# Reviewing a minibinder against a Death-on-curing family protein

## The covered surface

The binder covers a groove-like, mostly greasy surface on a Death-on-curing family protein from Synechococcales, fringed by charged residues. The binder is a 73-residue minibinder built from three helices.

Target sequence: MRIAPGTLILPGPFEIARVHAATINKHGGLQVTPDPRRIETALEEVLTFHTFRPEADIALLAAVVAYAFAKGHPLPDGNKRVAFFSVKMVLRANGFEWKPRHEEAEQRLWQIAETSPAQRDQMLEELSIWIRQSCTPLSS

Starting design, the first reference: MKSKKSWYDFLDKLIKALDKEWKKIIKKLKKEGITGFFGGAFKISNKKSPNSKKIAKEINDVTDKVLEKVLSE

Structure prediction before any mutation:
């Protein structure tokens, strides 16, 4: 799942906020407008990570996305849900369909919230393995 | 609300529709020589795109159009 330098595609804060609002509209949740600067900060963590780890594959970068939302809590509500759909969005934008088992996804996103800073690198590695196993390449 | 399966099916449909439209814009940008780290509108504007506000608006308008269509189903 190698990604060439300068080819990473990320959804922006507007896109994440719109998808979040759509999921609340469709399936319920706290009706609070997210601060786009906090979403932007979470996305900048992914870009910073890739700058210092240019060898990171898309599965590892997607793990950073999950970590940034589930641990960083940039939204007032639904951070695990946003983590989940943001990983799907990032992977699809970069050529992969991600269809994990839903119970496993819920458990792993919950585990991120309990991770200490000292455990971050181990958690990212474990998440990347799981994501890599849960992906299939898109047909062009 | 509805079942968890219905929520996941909705999300998959939404993300697929968004990606299809975003890739049309990205392909057009590549033909115009605009490359690099491009994610949503704000990353294009941060990286030296000469038309960053116009590109951001196009992406935003497409995103809203897809959301309107998928939510109306």
């Amino acid at each position: 799942m190698r990604i060439a330098p300068g080819t990473l595609i990320l959804p922006g804060p507007f896109e994440i906020a719109r998808v979040h609002a759509a999921t609340i509209n469709k399936h319920g949740g706290l009706q609070v407008t997210p601060d786009p600067r906090r979403i932007e900060t979470a996305l900048e963590e992914v870009l910073t990570f890739h700058t210092f780890r240019p060898e990171a594959d898309i599965a590892l970068l997607a793990a950073v996305v999950a970590y940034a939302f589930a641990k960083g809590h940039p939204l007032p509500d639904g951070n695990k849900r946003v983590a989940f759909f943001s990983v799907k969005m990032v992977l699809r934008a970069n050529g992969f369909e991600w269809k994990p088992r839903h119970e496993e996804a819920e458990q792993r996103l919950w585990q991120i919230a309990e991770t200490s800073p000292a455990q971050r690198d181990q958690m990212l590695e474990e998440l990347s393995i799981w994501i890599r196993q849960s992906c299939t390449p898109l047909s062009s | 609300m509805k079942s968890k399966k219905s929520w996941y099916d909705f999300l998959d449909k939404l993300i697929k529709a968004l990606d299809k439209e975003w890739k049309k814009i990205i392909k057009k940008l590549k033909k115009e020589g605009i490359t690099g780290f491009f994610g949503g509108a704000f990353k294009i504007s941060n990286k030296k795109s000469p038309n960053s506000k116009k590109i951001a608006k196009e992406i935003n308008d497409v995103t809203d159009k897809v959301l309107e269509k998928v939510l109306s189903e």

On the target, the greasy part includes Ile9, Leu10, Pro11, Phe14, Val19, Ala22, Leu47, Phe84, Phe85 and Met89. Around it sit basic Arg18, Lys26, Arg81, Lys88 and Arg92, and acidic Glu15, Glu40, Glu44 and Glu106. Binder helix 1 supplies most of the contacts, helix 2 and the loop before it reach the target's Leu10 and Glu44 side, and helix 3 lies near Arg18.

Structures and outcomes alike come from a prediction model's view of the interface; no experiment has confirmed any of them.

## Helix 1, the loop before helix 2, and target Arg18

The first variant is L11I/F37D/I59V, and it ranks about level with the reference, which stays in place. Binder Ile11 still rests against target Phe84 and Phe85, and Val59 still meets Glu15. Phe37, in the loop, has only a slight touch on target Leu47, and Asp37 has no steady contact. The swaps between similar greasy residues probably cost little because the surface they offer is much the same.

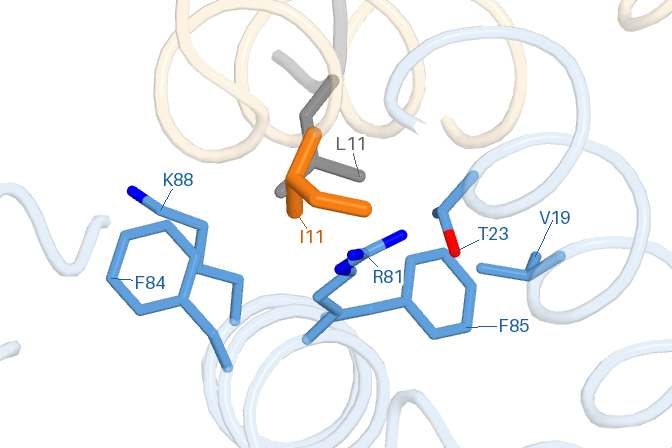
L11I on binder helix 1, old side chain gray and new one orange, with target Val19, Phe84, Phe85 and Lys88 among the residues in blue. The close-ups each come from a single predicted structure, whose polar contacts are dashed; the discussion ignores those that don't recur across predictions.

Variant F10L/F37Y/D64Y ranks worse, so the reference is kept. In the reference, binder Phe10 on helix 1 covers target Ala22, Thr23, Lys26 and His27, while Asp64 on helix 3 forms a salt bridge with Arg18. The model cannot place this variant dependably, so its new contacts are unknown. One likely factor is that leucine lacks the broad aromatic ring of Phe10, but the three substitutions are not separated.

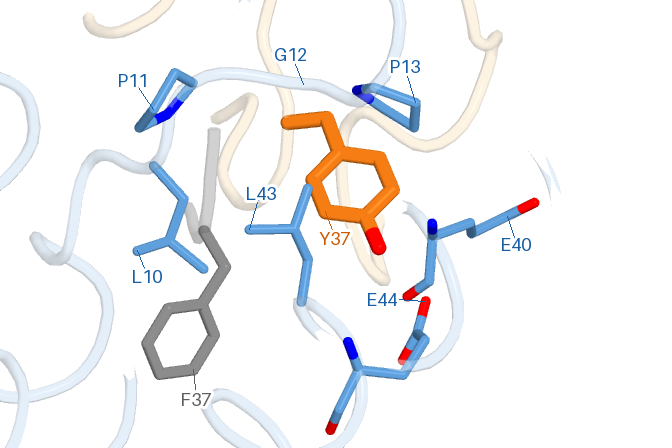
F37Y, with the variant laid onto the earlier design's pose, near target Leu10, Pro13, Glu40 and Glu44.

Variant Y8R/D19E/L67F ranks far worse and is dropped. On helix 1 of the reference, Tyr8 lies against target Phe84 and His102 and hydrogen-bonds to Glu106, while Asp19 pairs with Arg92. Leu67, on helix 3, meets Arg18. No reliable placement comes out of the model. Arginine could in principle pair with Glu106, but it brings no aromatic ring to Phe84, which may be part of the loss.

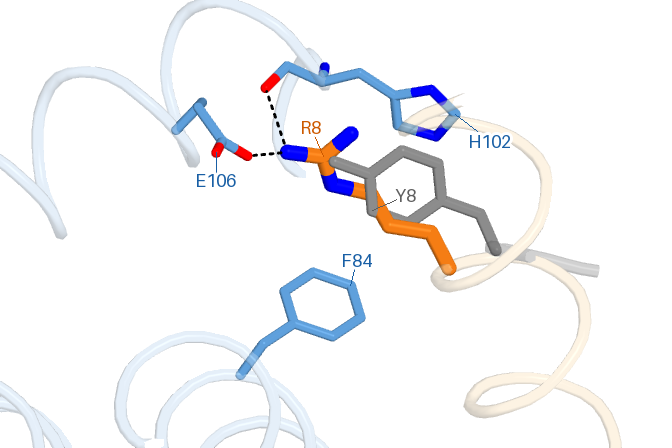
Y8R on binder helix 1, with target Phe84, His102 and Glu106.

## The rim around target Arg92

Variant M1Y/K16R is predicted to be harmful, and the reference stands. Residue 1 has no steady target contact before or after. Lys16, on helix 1, lies along target Arg92 despite their like charges; Arg16 loses that contact. Farther away, Phe42 lets go of target Pro13 and Lys43 loses its salt bridge with Glu44. Arginine keeps the positive charge, so it plausibly does nothing to ease the repulsion from Arg92.

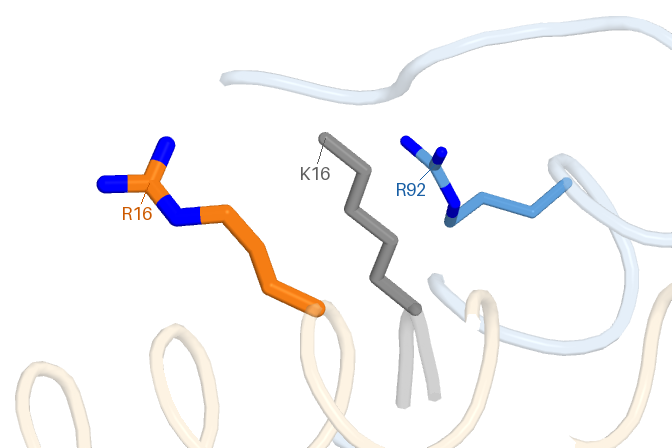
K16R on binder helix 1, beside target Arg92.

With D19E/K23M/I26M, all on helix 1, the modelled interface deteriorates, and the reference does not change. Glu19 keeps the salt bridge to target Arg92. Lys23, whose side chain hydrogen-bonds to the backbone of Arg92 and which also rests on Ala93, becomes a methionine with no steady contact. Met26 trades target Ile9 for Ala93. The loss of the lysine's polar contact is a reasonable suspect, though Met26 may share the blame.

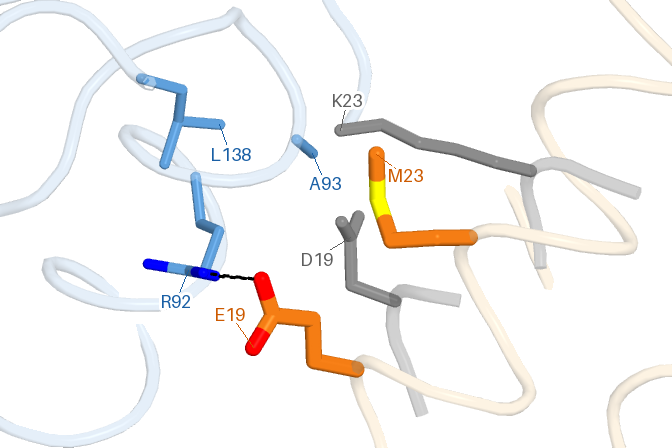
D19E and K23M on binder helix 1, with target Arg92, Ala93 and Leu138.

## Target His27 and the Arg18 corner

Variant W7M/G36P/L71E ranks worse and is not carried forward. Trp7, on helix 1, covers target His27, Arg81 and Phe84. Met7 keeps the first two and adds a hydrogen bond from its own backbone to His27, but loses Phe84. Residue 36, in the loop, has no steady contact either way, and Glu71 on helix 3 still touches Ala22. The missing aromatic surface at position 7 may outweigh the added hydrogen bond.

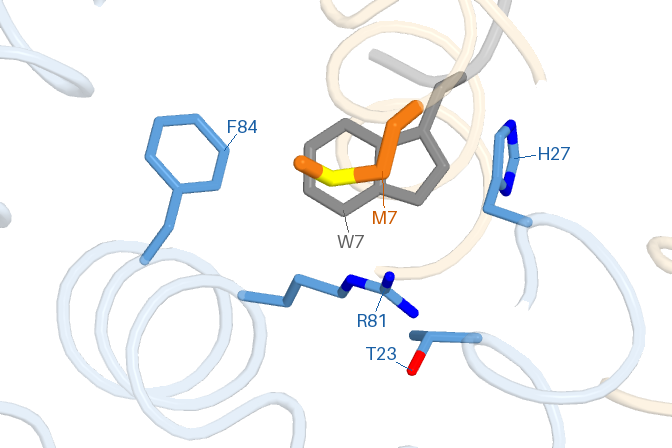
W7M on binder helix 1, with target Thr23, His27, Arg81 and Phe84.

Variant N60E/D64N, on helix 3, is predicted to be harmless: it ranks about the same, and the reference remains. Glu60 settles against target Phe14, where Asn60 had only a light touch on Phe14 and Glu15. Asn64 replaces the salt bridge to Arg18 with a hydrogen bond. A polar partner for Arg18 thus seems enough here, though a gain at position 60 could be hiding a loss at 64.

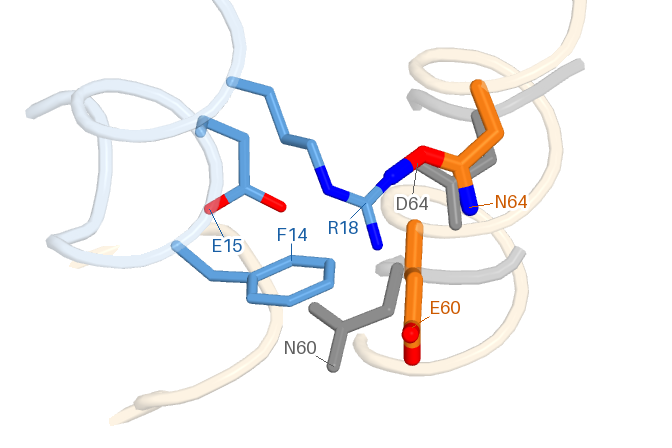
N60E and D64N on binder helix 3, with target Phe14, Glu15 and Arg18.

## The Phe10 patch, the Leu10 loop and the aromatic cluster

Variant F10L/K43E ranks far worse, leaving the reference as it was. Phe10 covers target Ala22, Thr23, Lys26 and His27, and Lys43 on helix 2 forms a salt bridge with Glu44. The model settles on no trustworthy arrangement for the pair. Glutamate at 43 would put a negative charge where the target is already negative, a likely source of trouble, while the smaller Leu10 may add to it.

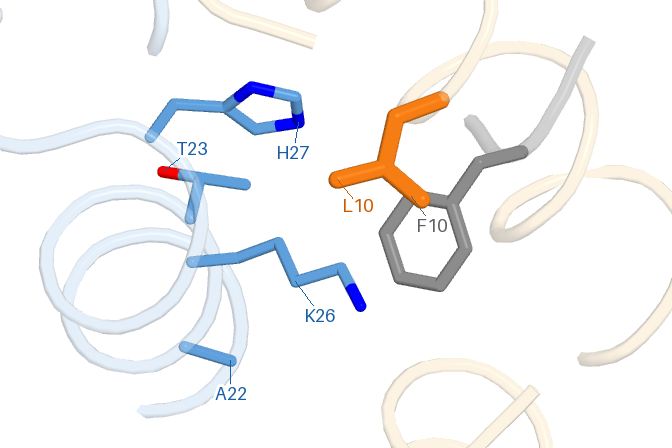
F10L on binder helix 1, with target Ala22, Thr23, Lys26 and His27.

Variant G39S/N60S ranks about equal to the reference, which is retained. Residue 39, in the loop before helix 2, touches target Ile9 and Leu10 lightly as glycine, and Leu8 and Ile9 lightly as serine. Ser60 keeps a faint contact with Glu15. Both new side chains are small and polar, and neither replaces a substantial contact, which fits the flat result.

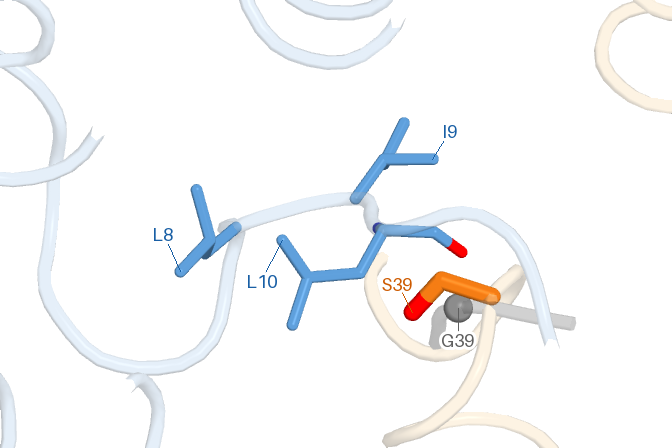
G39S in the binder loop, with target Leu8, Ile9 and Leu10.

In W7M/Y8K/L11I, three neighbours on helix 1 change together, and the variant ranks far worse; the reference holds. Trp7, Tyr8 and Leu11 all meet target Phe84 in the reference, and Tyr8 also hydrogen-bonds to Glu106. Their replacements have no dependable modelled position. Two aromatic rings disappear at once from a greasy, aromatic part of the target, which is probably costly, though the share of each substitution is unknown.

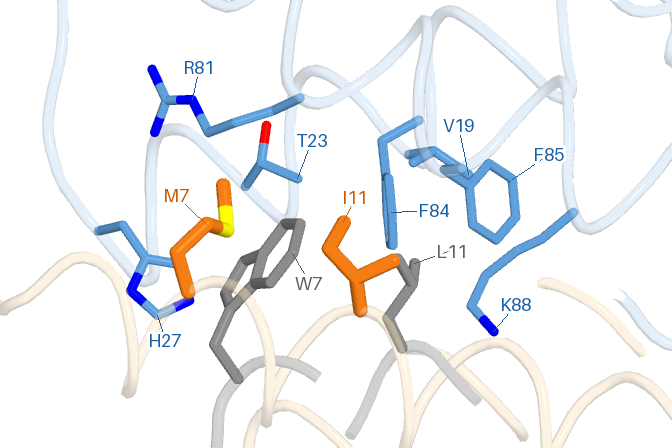
W7M and L11I on binder helix 1, with target His27, Arg81, Phe84 and Phe85 among the residues drawn.

## The helix 2 edge and target Met89

Variant S6D/A41I/N60E ranks better and becomes the new reference. Ile41, at the start of helix 2, gains a backbone-to-backbone hydrogen bond with target Leu10, where Ala41 only brushed Glu15. Glu60 moves onto Phe14, while Asp6 on helix 1 gives up a faint touch on His27. Elsewhere, Trp7 loses Phe84 but gains Thr23. The Leu10 bond may contribute, but nothing isolates the substitution responsible.

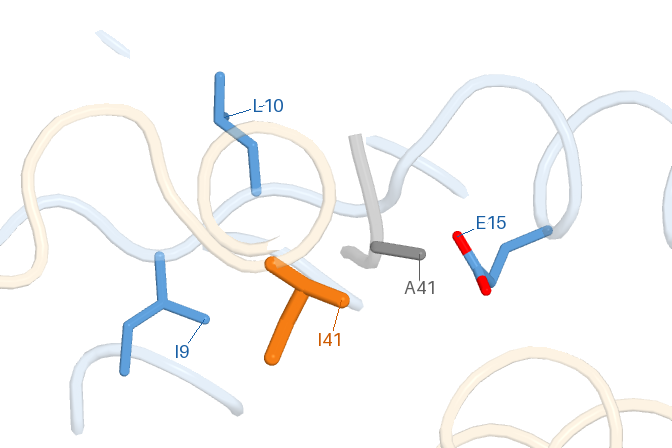
A41I on binder helix 2, with the old binder laid onto the new pose, near target Ile9, Leu10 and Glu15.

Against this new reference, L18F/F37Y/K43V ranks far worse and is set aside. Phe18, on helix 1, keeps target Phe85 and Met89 and adds Val19; Tyr37 still makes only light contact. Val43 has no steady contact, whereas Lys43 forms a salt bridge with Glu44 and rests on Leu47. Losing the positive charge beside Glu44 is a plausible cause, but not a proven one.

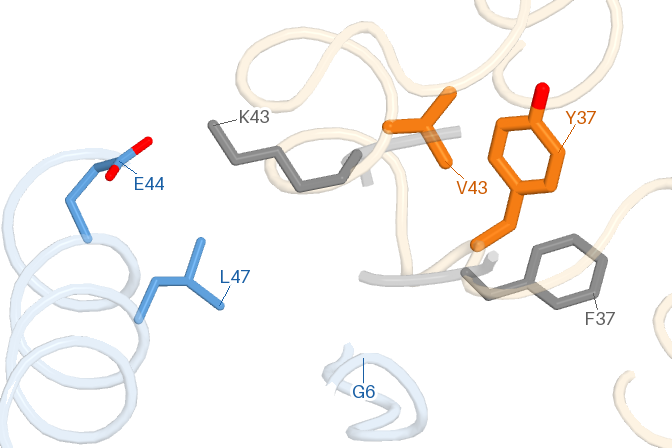
F37Y and K43V, with target Gly6, Glu44 and Leu47.

Variant W22A/F37D also ranks far worse, and the reference stays. Trp22, on helix 1, covers target Ile9, Leu10, Pro11, Met89 and Ala93; Ala22 reaches none of them steadily. Asp37 swaps a light touch on Leu8 for one on Gly6. Because F37D is harmless in its earlier combination, suspicion falls on W22A, where a large greasy surface is lost.

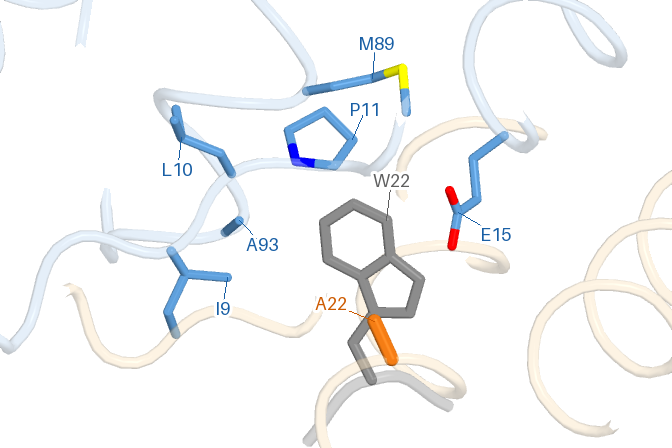
W22A on binder helix 1, with target Ile9, Leu10, Pro11, Glu15, Met89 and Ala93.

## Target Glu106, Arg92 and Arg18

Variant Y8L/G39E/D64W is predicted to be strongly harmful, and the reference is unchanged. In the reference, Tyr8 meets target Phe84 and His102 and hydrogen-bonds to Glu106, Gly39 sits lightly by Leu8, Leu10 and Leu47, and Asp64 pairs with Arg18. The variant has no placement firm enough to interpret. Leucine's side chain cannot hydrogen-bond to Glu106, one probable loss among three changes.

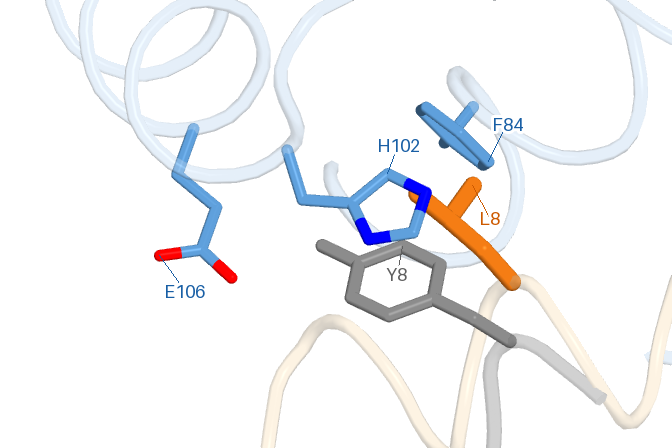
Y8L, with the variant laid onto the earlier design's pose, near target Phe84, His102 and Glu106.

With I15M/I59V, the modelled interface deteriorates sharply, and the reference is kept. Met15, on helix 1, touches the same target residues as Ile15: Phe85, Lys88, Met89 and Arg92. Val59 sits more firmly on Glu15. The binder as a whole moves, and Trp22 loses Ile9. I59V is harmless in its earlier combination, so I15M is the likelier culprit, but the direct contacts do not explain the size of the drop.

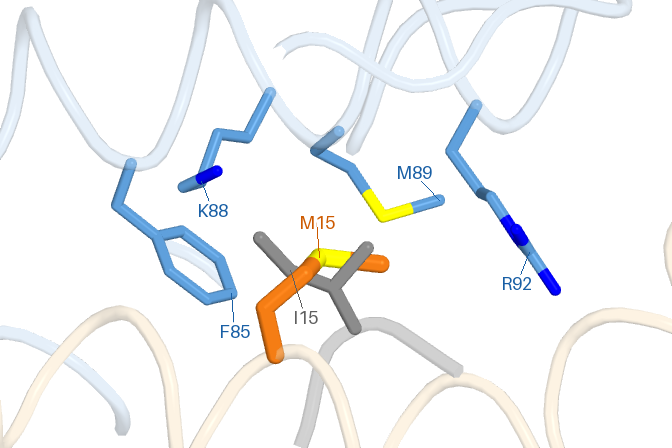
I15M on binder helix 1, with target Phe85, Lys88, Met89 and Arg92.

Variant I26L/L67V ranks better and takes over as the reference. Leu26, on helix 1, still meets target Ile9, and Val67, on helix 3, still meets Arg18. Around them, Trp7 regains Phe84 and adds a backbone hydrogen bond to His27, while Leu18 loses Phe85 and Met89. Both substitutions preserve greasy character, but their own contacts hardly change, so the source of the gain remains unclear.

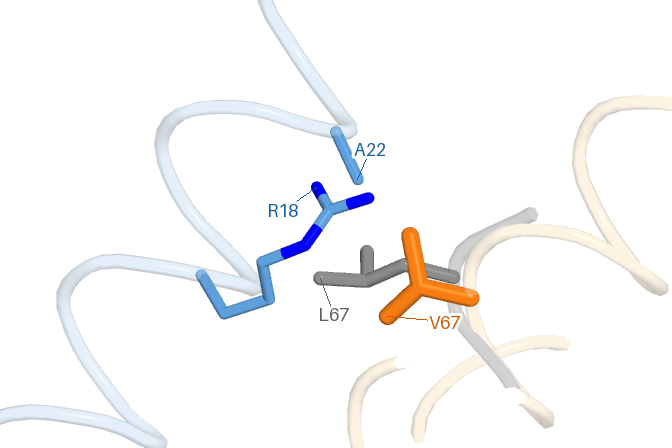
L67V on binder helix 3, with target Arg18 and Ala22.

## The resulting design

The best design combines S6D, A41I, N60E, I26L and L67V. It ranks far better than the starting design, and its interface is modelled with confidence.

Best design: MKSKKDWYDFLDKLIKALDKEWKKILKKLKKEGITGFFGGIFKISNKKSPNSKKIAKEIEDVTDKVVEKVLSE

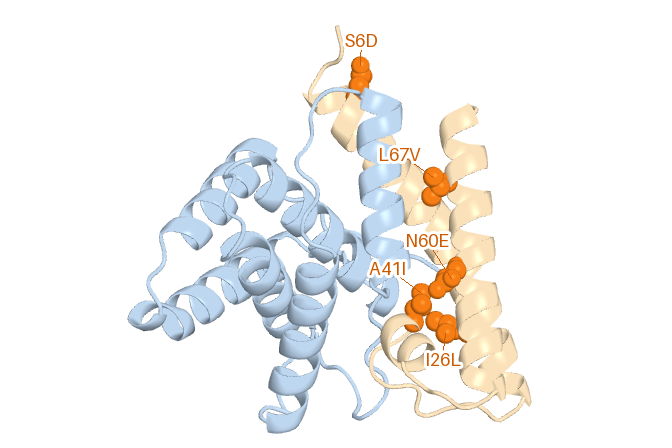
The whole complex, target pale blue and binder pale orange, with the side chains that differ from the start as orange spheres.

## What this target wants from a binder

The predictions favor an aromatic, greasy face on helix 1. Trp7, Tyr8, Phe10 and Trp22 cover the target from His27 and Phe84 across to Pro11 and Met89, and every variant that replaces one of them with a non-aromatic residue ranks worse or far worse. The case is clearest for Trp22; the others always change alongside further suspects. Tyr8 also offers a hydrogen bond to Glu106, and arginine, lysine and leucine all appear in failing combinations there.

Shape seems to matter as well. Ile15 is best left alone, since methionine coincides with a large drop despite matching contacts. Position 26 accepts leucine in a better-ranked pair, while methionine appears in a worse one. At position 67, valine belongs to that same better pair and phenylalanine to a much worse trio, which hints that bulk near Arg18 is unwelcome.

Charge should complement the rim. Asp12 with Lys88 and Lys4 with Glu106 are untested but sensible pairs to keep. Lysine is the safer choice at 16, 23 and 43. At 43, both glutamate and valine accompany large losses, even though Lys43 mainly touches Leu47 in the best design. Opposite Arg18, position 64 suits aspartate and seems to tolerate asparagine; tyrosine and tryptophan there occur only in poorly ranked combinations.

Position 41 merits an isoleucine and position 60 a glutamate, with the caution that their benefit is shown only together with S6D. Position 39 tolerates serine, while glutamate there is best avoided until it is tested alone.